The starting design is a nanobody that rests all three of its CDR loops on an IclR-ED domain-containing protein from Pseudomonadota. Nothing here has been measured: the structures and every effect on binding are computed.

Target sequence: MDAVEIAAQHMKALSQRHAVSGGVAIWTDRGPTLVRWYRSAYFSVNPLALGDTLPIDNTACGLVFQAFLPKATVDAARKVQPAHFRGSPPAKSLLDQVRNERWSEMTSHLLSNVTGQAAPVFDAQREIVCVMTTVADLGQLRSEDERRALFHEASLVNQATGGRIVDGEGGDAID

Starting nanobody: QVQLVESGGGLVQPGRSLRLSCAASGYDISYSSMAWYRQAPGKQRELVASILSGGISKYADSVKGRFTISRDNGKNTVYLQMNSLKPEDTAVYYCNVGVRNYWGQGTQVTVSS

Modelled complex:
Amino acid sequence: MDAVEIAAQHMKALSQRHAVSGGVAIWTDRGPTLVRWYRSAYFSVNPLALGDTLPIDNTACGLVFQAFLPKATVDAARKVQPAHFRGSPPAKSLLDQVRNERWSEMTSHLLSNVTGQAAPVFDAQREIVCVMTTVADLGQLRSEDERRALFHEASLVNQATGGRIVDGEGGDAID
Amino acid sequence: QVQLVESGGGLVQPGRSLRLSCAASGYDISYSSMAWYRQAPGKQRELVASILSGGISKYADSVKGRFTISRDNGKNTVYLQMNSLKPEDTAVYYCNVGVRNYWGQGTQVTVSS
């Protein structure tokens, strides 16, 4: 089972358990593109649909891709995105933080006051394959467990793909 | 290294106010949710307030209308303004950031006459 399908199974289960919509994005020459999308039973309005291209800037998903893809790759896609998607490039320190955390959270004013979360999925060669991402209305998250649910699911997916980075004496992995 | 340092606790009389601060280093709080928890003697730790990166706040029912969480991203600091303190608010208050569960050491708040 490939990494996208493993991530999709986890995102489907997550969106069924919590008040979030979520799915899986891959990188294309136009930026992050939703290839799996599951609506939450508890979410009243969701502007995102399967096949949508997400903004590289000012989204949690875009920030994760920026942290783990070459800058030239990101910049090339940024140039072809609509101008209204464009925001300020993230600081190097924020990118380093996302790399260390392997997680991002961002409230997007571009997507009607939704909060987004994202986490990378790596293959066994530690190359990013896709991003697991969620959106929820501001104020719909009911507990800290719900707020951290994506991070836990992403950890399980990366364990299953062999992409989990673990602190070890051999120095092969982080996390 | 991520460090969170709480301050502002103390001994106060019922009805008074305190302002707690949590200064973060090694971590940019601008793109994370932050939370205050508390643990009273003999009780489990409980969420008091949280604030999303976009500034939306959530509160435990027991503190709504009395406590206010806020942040100053320029100072990399989160605050808890505690008004109309009651003896039931007596606890160690902890700051929490990030999905990886970084915690401060806590600051004692004691409300007694």

Residues are numbered sequentially along each chain, without antibody numbering, and belong to the binder unless marked as the target's. CDR1 lies against target L94, Q97, E101, E105 and M106. CDR2 meets target T107 and L138, while CDR3 reaches target E101, W103, R148 and F151. Each mutant is built from, and compared with, the current lead, initially this design.

Is the pair S33I and Y102H bad news for binding?

Prediction: Yes, it is bad news. In CDR1, S33 hydrogen-bonds to target E105 through both backbone and side chain. Isoleucine keeps only the backbone bond and presses against target E105 and R147. In CDR3, H102 preserves the tyrosine's hydrogen bond to target E101. A greasy group between charged residues may be the problem, though neither substitution is tested alone.

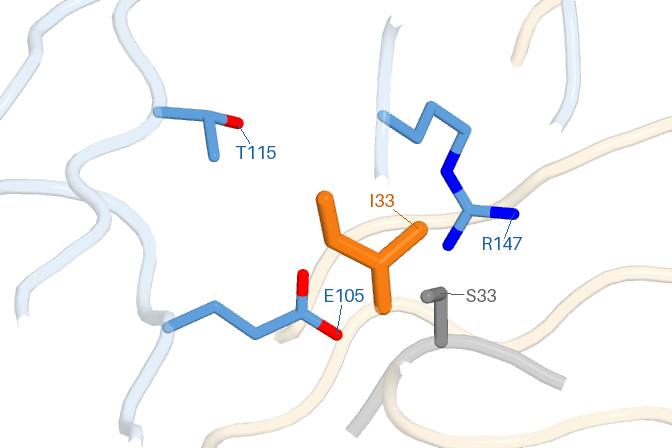
S33I beside target E105, T115 and R147, with the old side chain gray, the new one orange and target residues blue. In every panel, a dashed line is a polar contact in that particular model; a bond that most other predictions lack is treated as absent in the text.

Does the mutant with Y27A, S32K and R100Q outperform the current lead?

Prediction: No, it underperforms badly, and the model cannot place it reliably. Alanine removes the CDR1 ring lying against target Q97 and E101, and lysine adds bulk where S32 only grazes the target. Glutamine shortens the CDR3 side chain that spans target E101 and F151. Any of these could contribute.

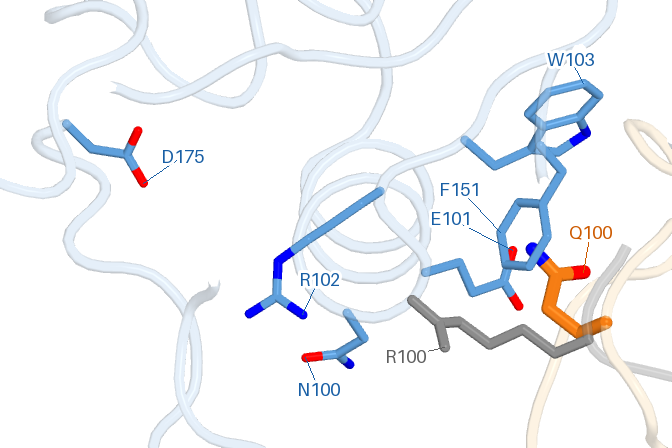
R100Q near target N100, E101, R102 and F151.

Would S50D with G98R disrupt binding?

Prediction: Yes, binding is disrupted, and the pose becomes uncertain. S50 in CDR2 has no lasting target contact, while G98 in CDR3 brushes target R148. An arginine there may crowd and repel that positive residue.

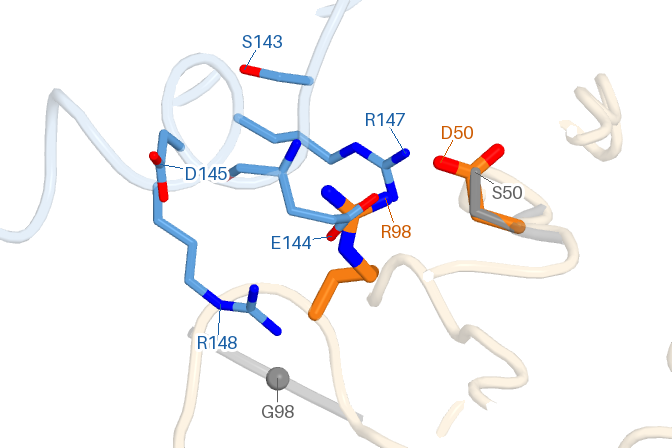
G98R and S50D, laid onto the earlier design's pose, near target E144, R147 and R148.

Could G54D and R100E boost affinity?

Prediction: No, they likely reduce it sharply, and no dependable pose emerges. G54 in CDR2 bonds to target T107 through its backbone, a close approach that may not suit a charged group. R100E puts a negative charge beside target E101, where repulsion is plausible.

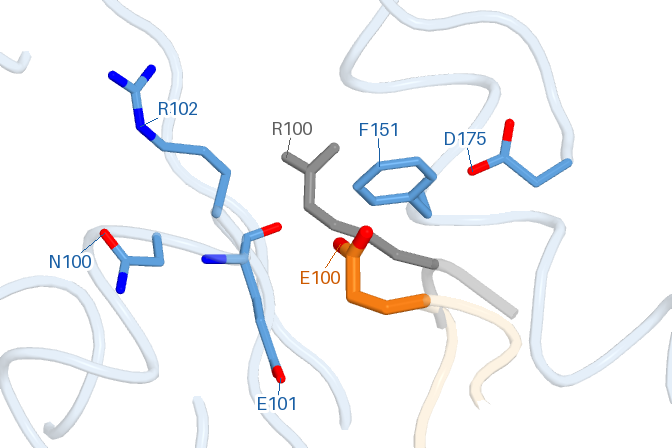
R100E near target E101, R102 and F151.

Do D28I and V99P leave the nanobody binding better or worse?

Prediction: Better, and this mutant becomes the current lead. In CDR1, I28 keeps the aspartate's backbone bond to target Q97 and adds packing against target S93 and L94, whose leucine is a natural partner for a hydrophobic side chain. In CDR3, P99 retains the valine's contact with target W103 and F151, though not R148, and may stiffen the loop. Y102 also settles against target E101. The credit belongs to the pair.

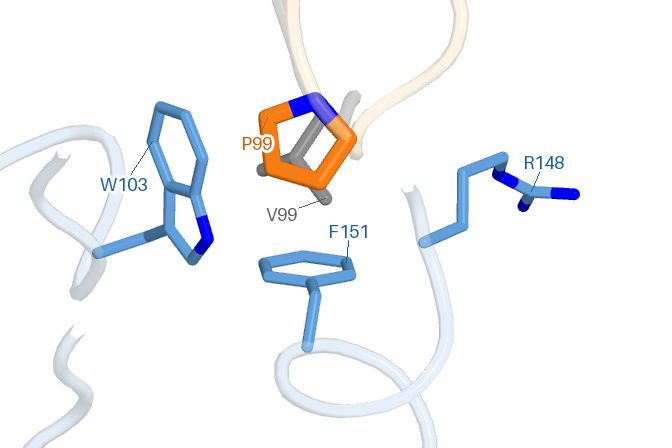
V99P beside target W103, R148 and F151.

Is it bad news for binding to combine I28P, G54R and Y102F?

Prediction: Yes, very bad news, with no trustworthy pose. Proline constrains the backbone where I28 bonds to target Q97, arginine adds bulk beside target T107, and phenylalanine lacks the hydroxyl that Y102 offers target E101. Their effects cannot be separated.

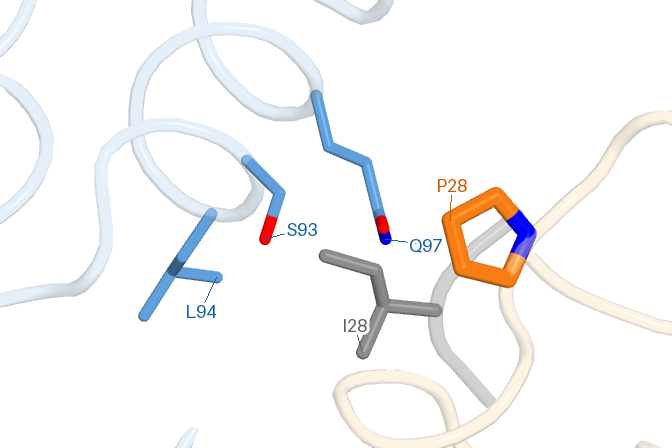
I28P near target S93, L94 and Q97.

Does the L52T and N101G mutant bind more tightly than the current lead?

Prediction: No, they perform alike, so the lead stays. In CDR2, T52 still rests on target L138, and CDR3 position 101 only skims the target with either residue. New hydrogen bonds, from Y37 to target R147 and S53 to target E105, may offset the loss of R100's bond to the backbone of target E101.

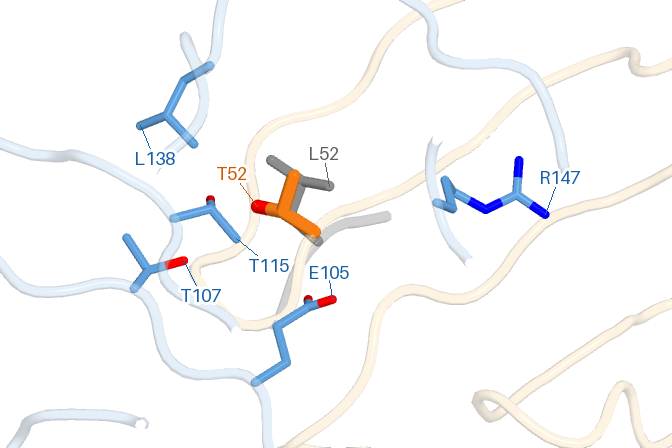
L52T among target E105, L138 and R147.

Would I28F, S33T and P99D together disrupt binding?

Prediction: Yes, severely, and the model finds no convincing placement. Aspartate brings a charge to the aromatic patch of target W103 and F151, probably a poor home for it. Phenylalanine may also be too bulky against target S93 and L94, and threonine adds a methyl where S33 bonds to target E105.

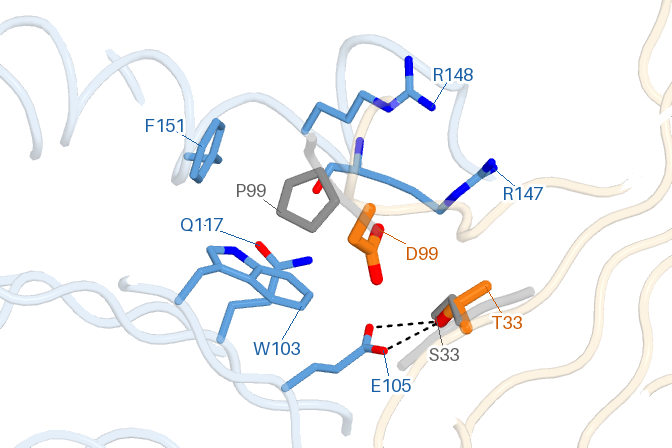
P99D and S33T near target W103, E105 and F151.

Could Y31N with R100M strengthen binding?

Prediction: No, binding likely stays level, and neither is kept. In CDR1, N31 loses the tyrosine's packing on target M106 but still touches target L94 and bonds to the backbone of target E105. M100 gives up the arginine's salt bridge and hydrogen bond with target E101, yet lies against target E101, W103 and F151 and makes a backbone bond to target R148. A long side chain may therefore serve here without a positive charge.

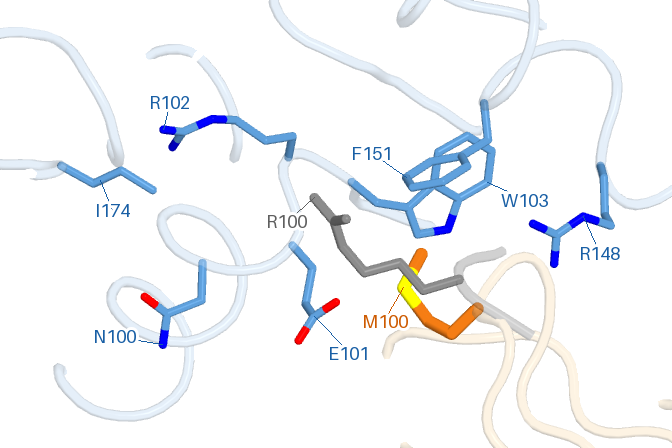
R100M among target E101, W103, R148 and F151.

Is binding better or worse with G54S, I56G and N101G?

Prediction: Better, and all three pass into the current lead. S54 keeps the backbone bond to target T107, G56 abandons the isoleucine's contact with target L138, and G101 stays peripheral. The pose shifts: L52 now also reaches target R147, and S53 replaces S33 as the hydrogen-bond partner of target E105. Trimming position 56 may let CDR2 reseat, but no mutant isolates that effect.

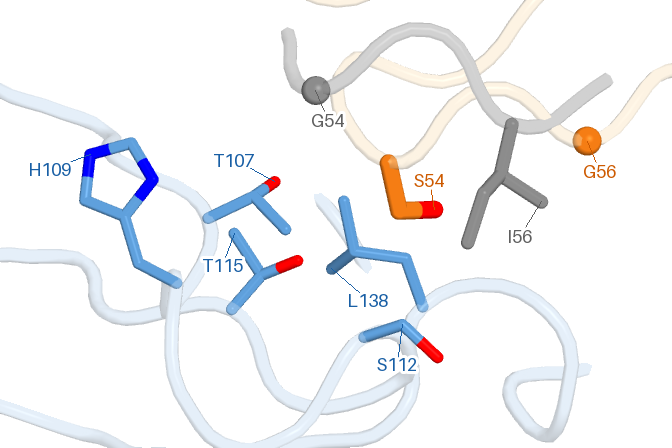
G54S and I56G near target T107, T115 and L138.

Are M34S and L52T bad news for the binder?

Prediction: Yes, very much so. Position 34 in CDR1 makes no stable target contact with either residue, though methionine here usually supports the nanobody's core. L52 lies against target L138 and R147, whereas T52 merely grazes target T107 and L138. The binder shifts, parting I28 from target L94, Y31 from target M106, and K58 from its bond to target G139.

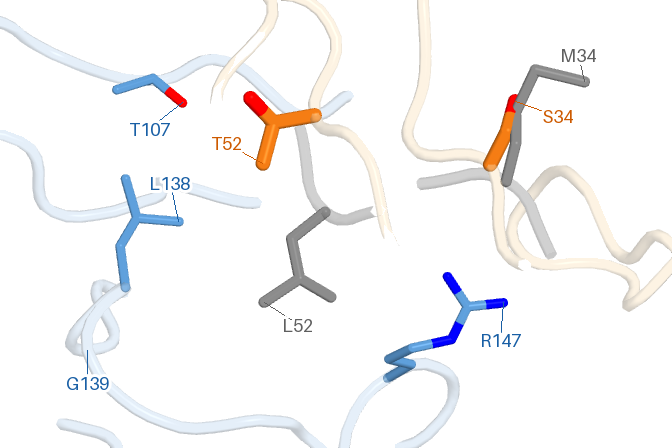
L52T and M34S with target T107, L138 and R147.

Does the S30A, L52T and S57T mutant outperform the current lead?

Prediction: No, it falls far short. Position 30 in CDR1 stays off the target, and T57 in CDR2 only brushes target L141. T52 loses the leucine's packing, K58 lets go of target G139, and N96 loses its bond to target R148. New contacts with target E101 and E105 apparently do not compensate.

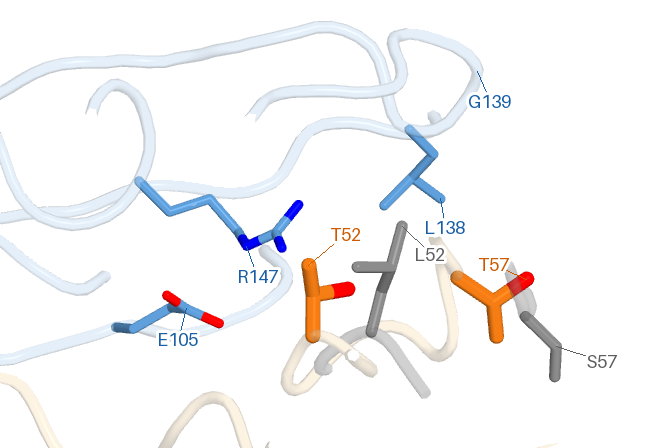
L52T and S57T near target E105, L138 and R147.

Would combining M34S, L52T and S57T disrupt binding?

Prediction: Yes, greatly. Neither S34 nor T57 holds the target, and T52 again loses the leucine's packing against target L138 and R147. The pose moves, and although S33 bonds to target E105 once more, CDR1 loses packing from I28 on target L94 and Y31 on target M106.

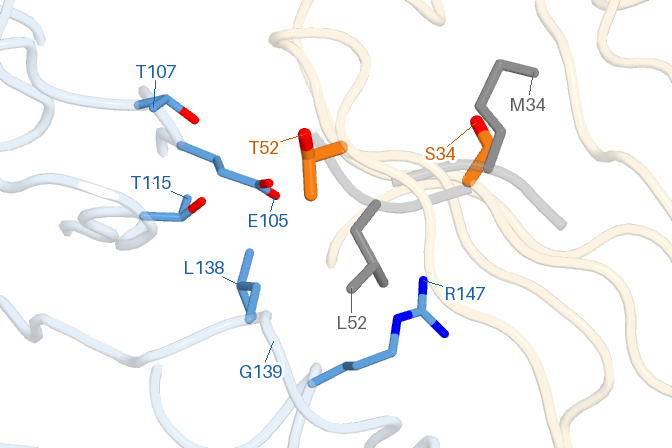
L52T and M34S with target E105, L138 and R147.

Could I28M, S33Y and Y102N raise affinity?

Prediction: No, they likely lower it steeply. M28 preserves the isoleucine's contacts, but N102 loses both the hydrogen bond and the packing of Y102 on target E101. Y33 fills space against target E105 and R147 that the serine hardly uses. The binder shifts, costing the L52 contact with target R147 and the S53 bond to target E105, so the ring may be displacing its neighbors.

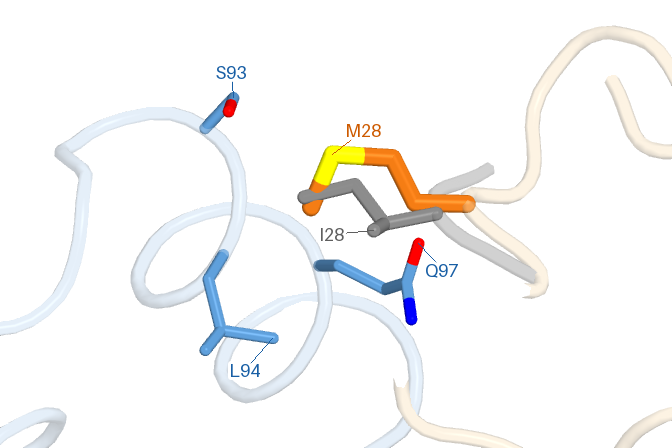
I28M beside target S93, L94 and Q97.

With Y27R, K58S and G101H, how well does the nanobody bind compared with the current lead?

Prediction: Much worse, with the pose left unresolved. Arginine replaces the ring resting on target Q97 and E101. Serine is probably too short to match K58, which reaches from CDR2 to the backbone of target G139, and histidine adds bulk near target R148.

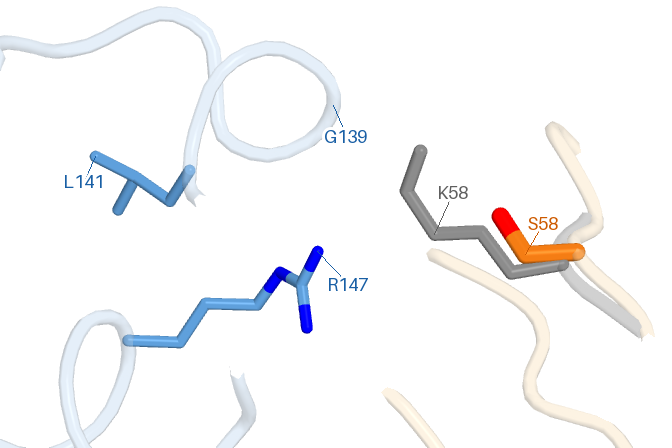
K58S, laid onto the earlier design's pose, near target G139, L141 and R147.

Is S30A with L52T bad news for binding?

Prediction: Yes, the loss is large. Position 30 again has no lasting contact, while T52 only skims target E105 and R147. K58 loses target G139, and G98 loses its backbone bond to target R148. Every L52T mutant of this lead fares much worse, whatever accompanies it. Since the substitution is tolerated earlier, leucine seems to matter most once CDR2 has shifted and I56 no longer shares target L138.

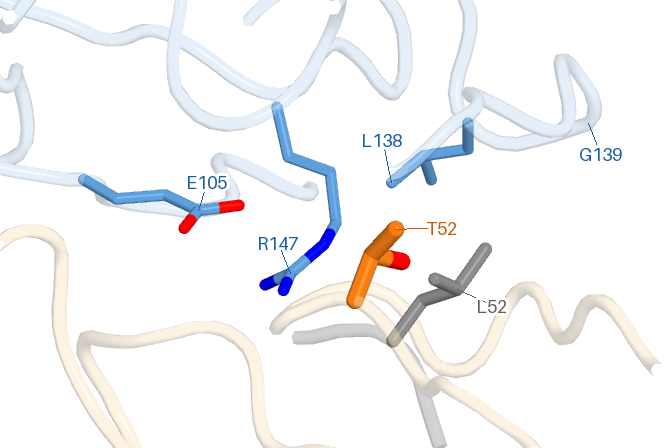
L52T near target E105, L138 and R147.

The best design overall carries D28I, G54S, I56G, V99P and N101G. It is predicted to bind far better than the start, with a confidently modelled interface.

Final nanobody: QVQLVESGGGLVQPGRSLRLSCAASGYIISYSSMAWYRQAPGKQRELVASILSSGGSKYADSVKGRFTISRDNGKNTVYLQMNSLKPEDTAVYYCNVGPRGYWGQGTQVTVSS

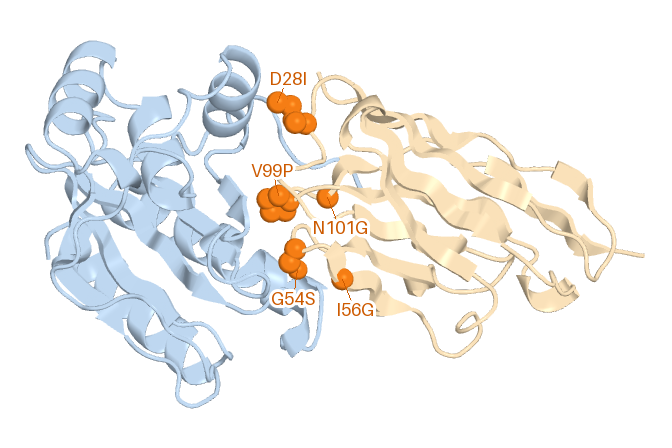
The whole final complex, with the target pale blue, the binder pale orange and side chains that differ from the start as orange spheres.

For this target, the predictions favor hydrophobic contacts in all three loops: isoleucine at 28 against target L94, leucine at 52 against target L138 and R147, and proline at 99 against target W103 and F151. Tyrosines at 27 and 102 and a long side chain at 100 cover target E101, while Y31 rests on target L94 and M106. Polar links complete the interface, from S53 to target E105, the S54 backbone to target T107, K58 to target G139, and N96 and the G98 backbone to target R148.

They also favor small residues at 33, 54, 56, 98 and 101. They argue against shortening L52 in the final pose, adding charge at 54, 98 or 99, and placing an acid at 100. Because every mutant combines substitutions, these preferences remain inferences, with L52 the best supported.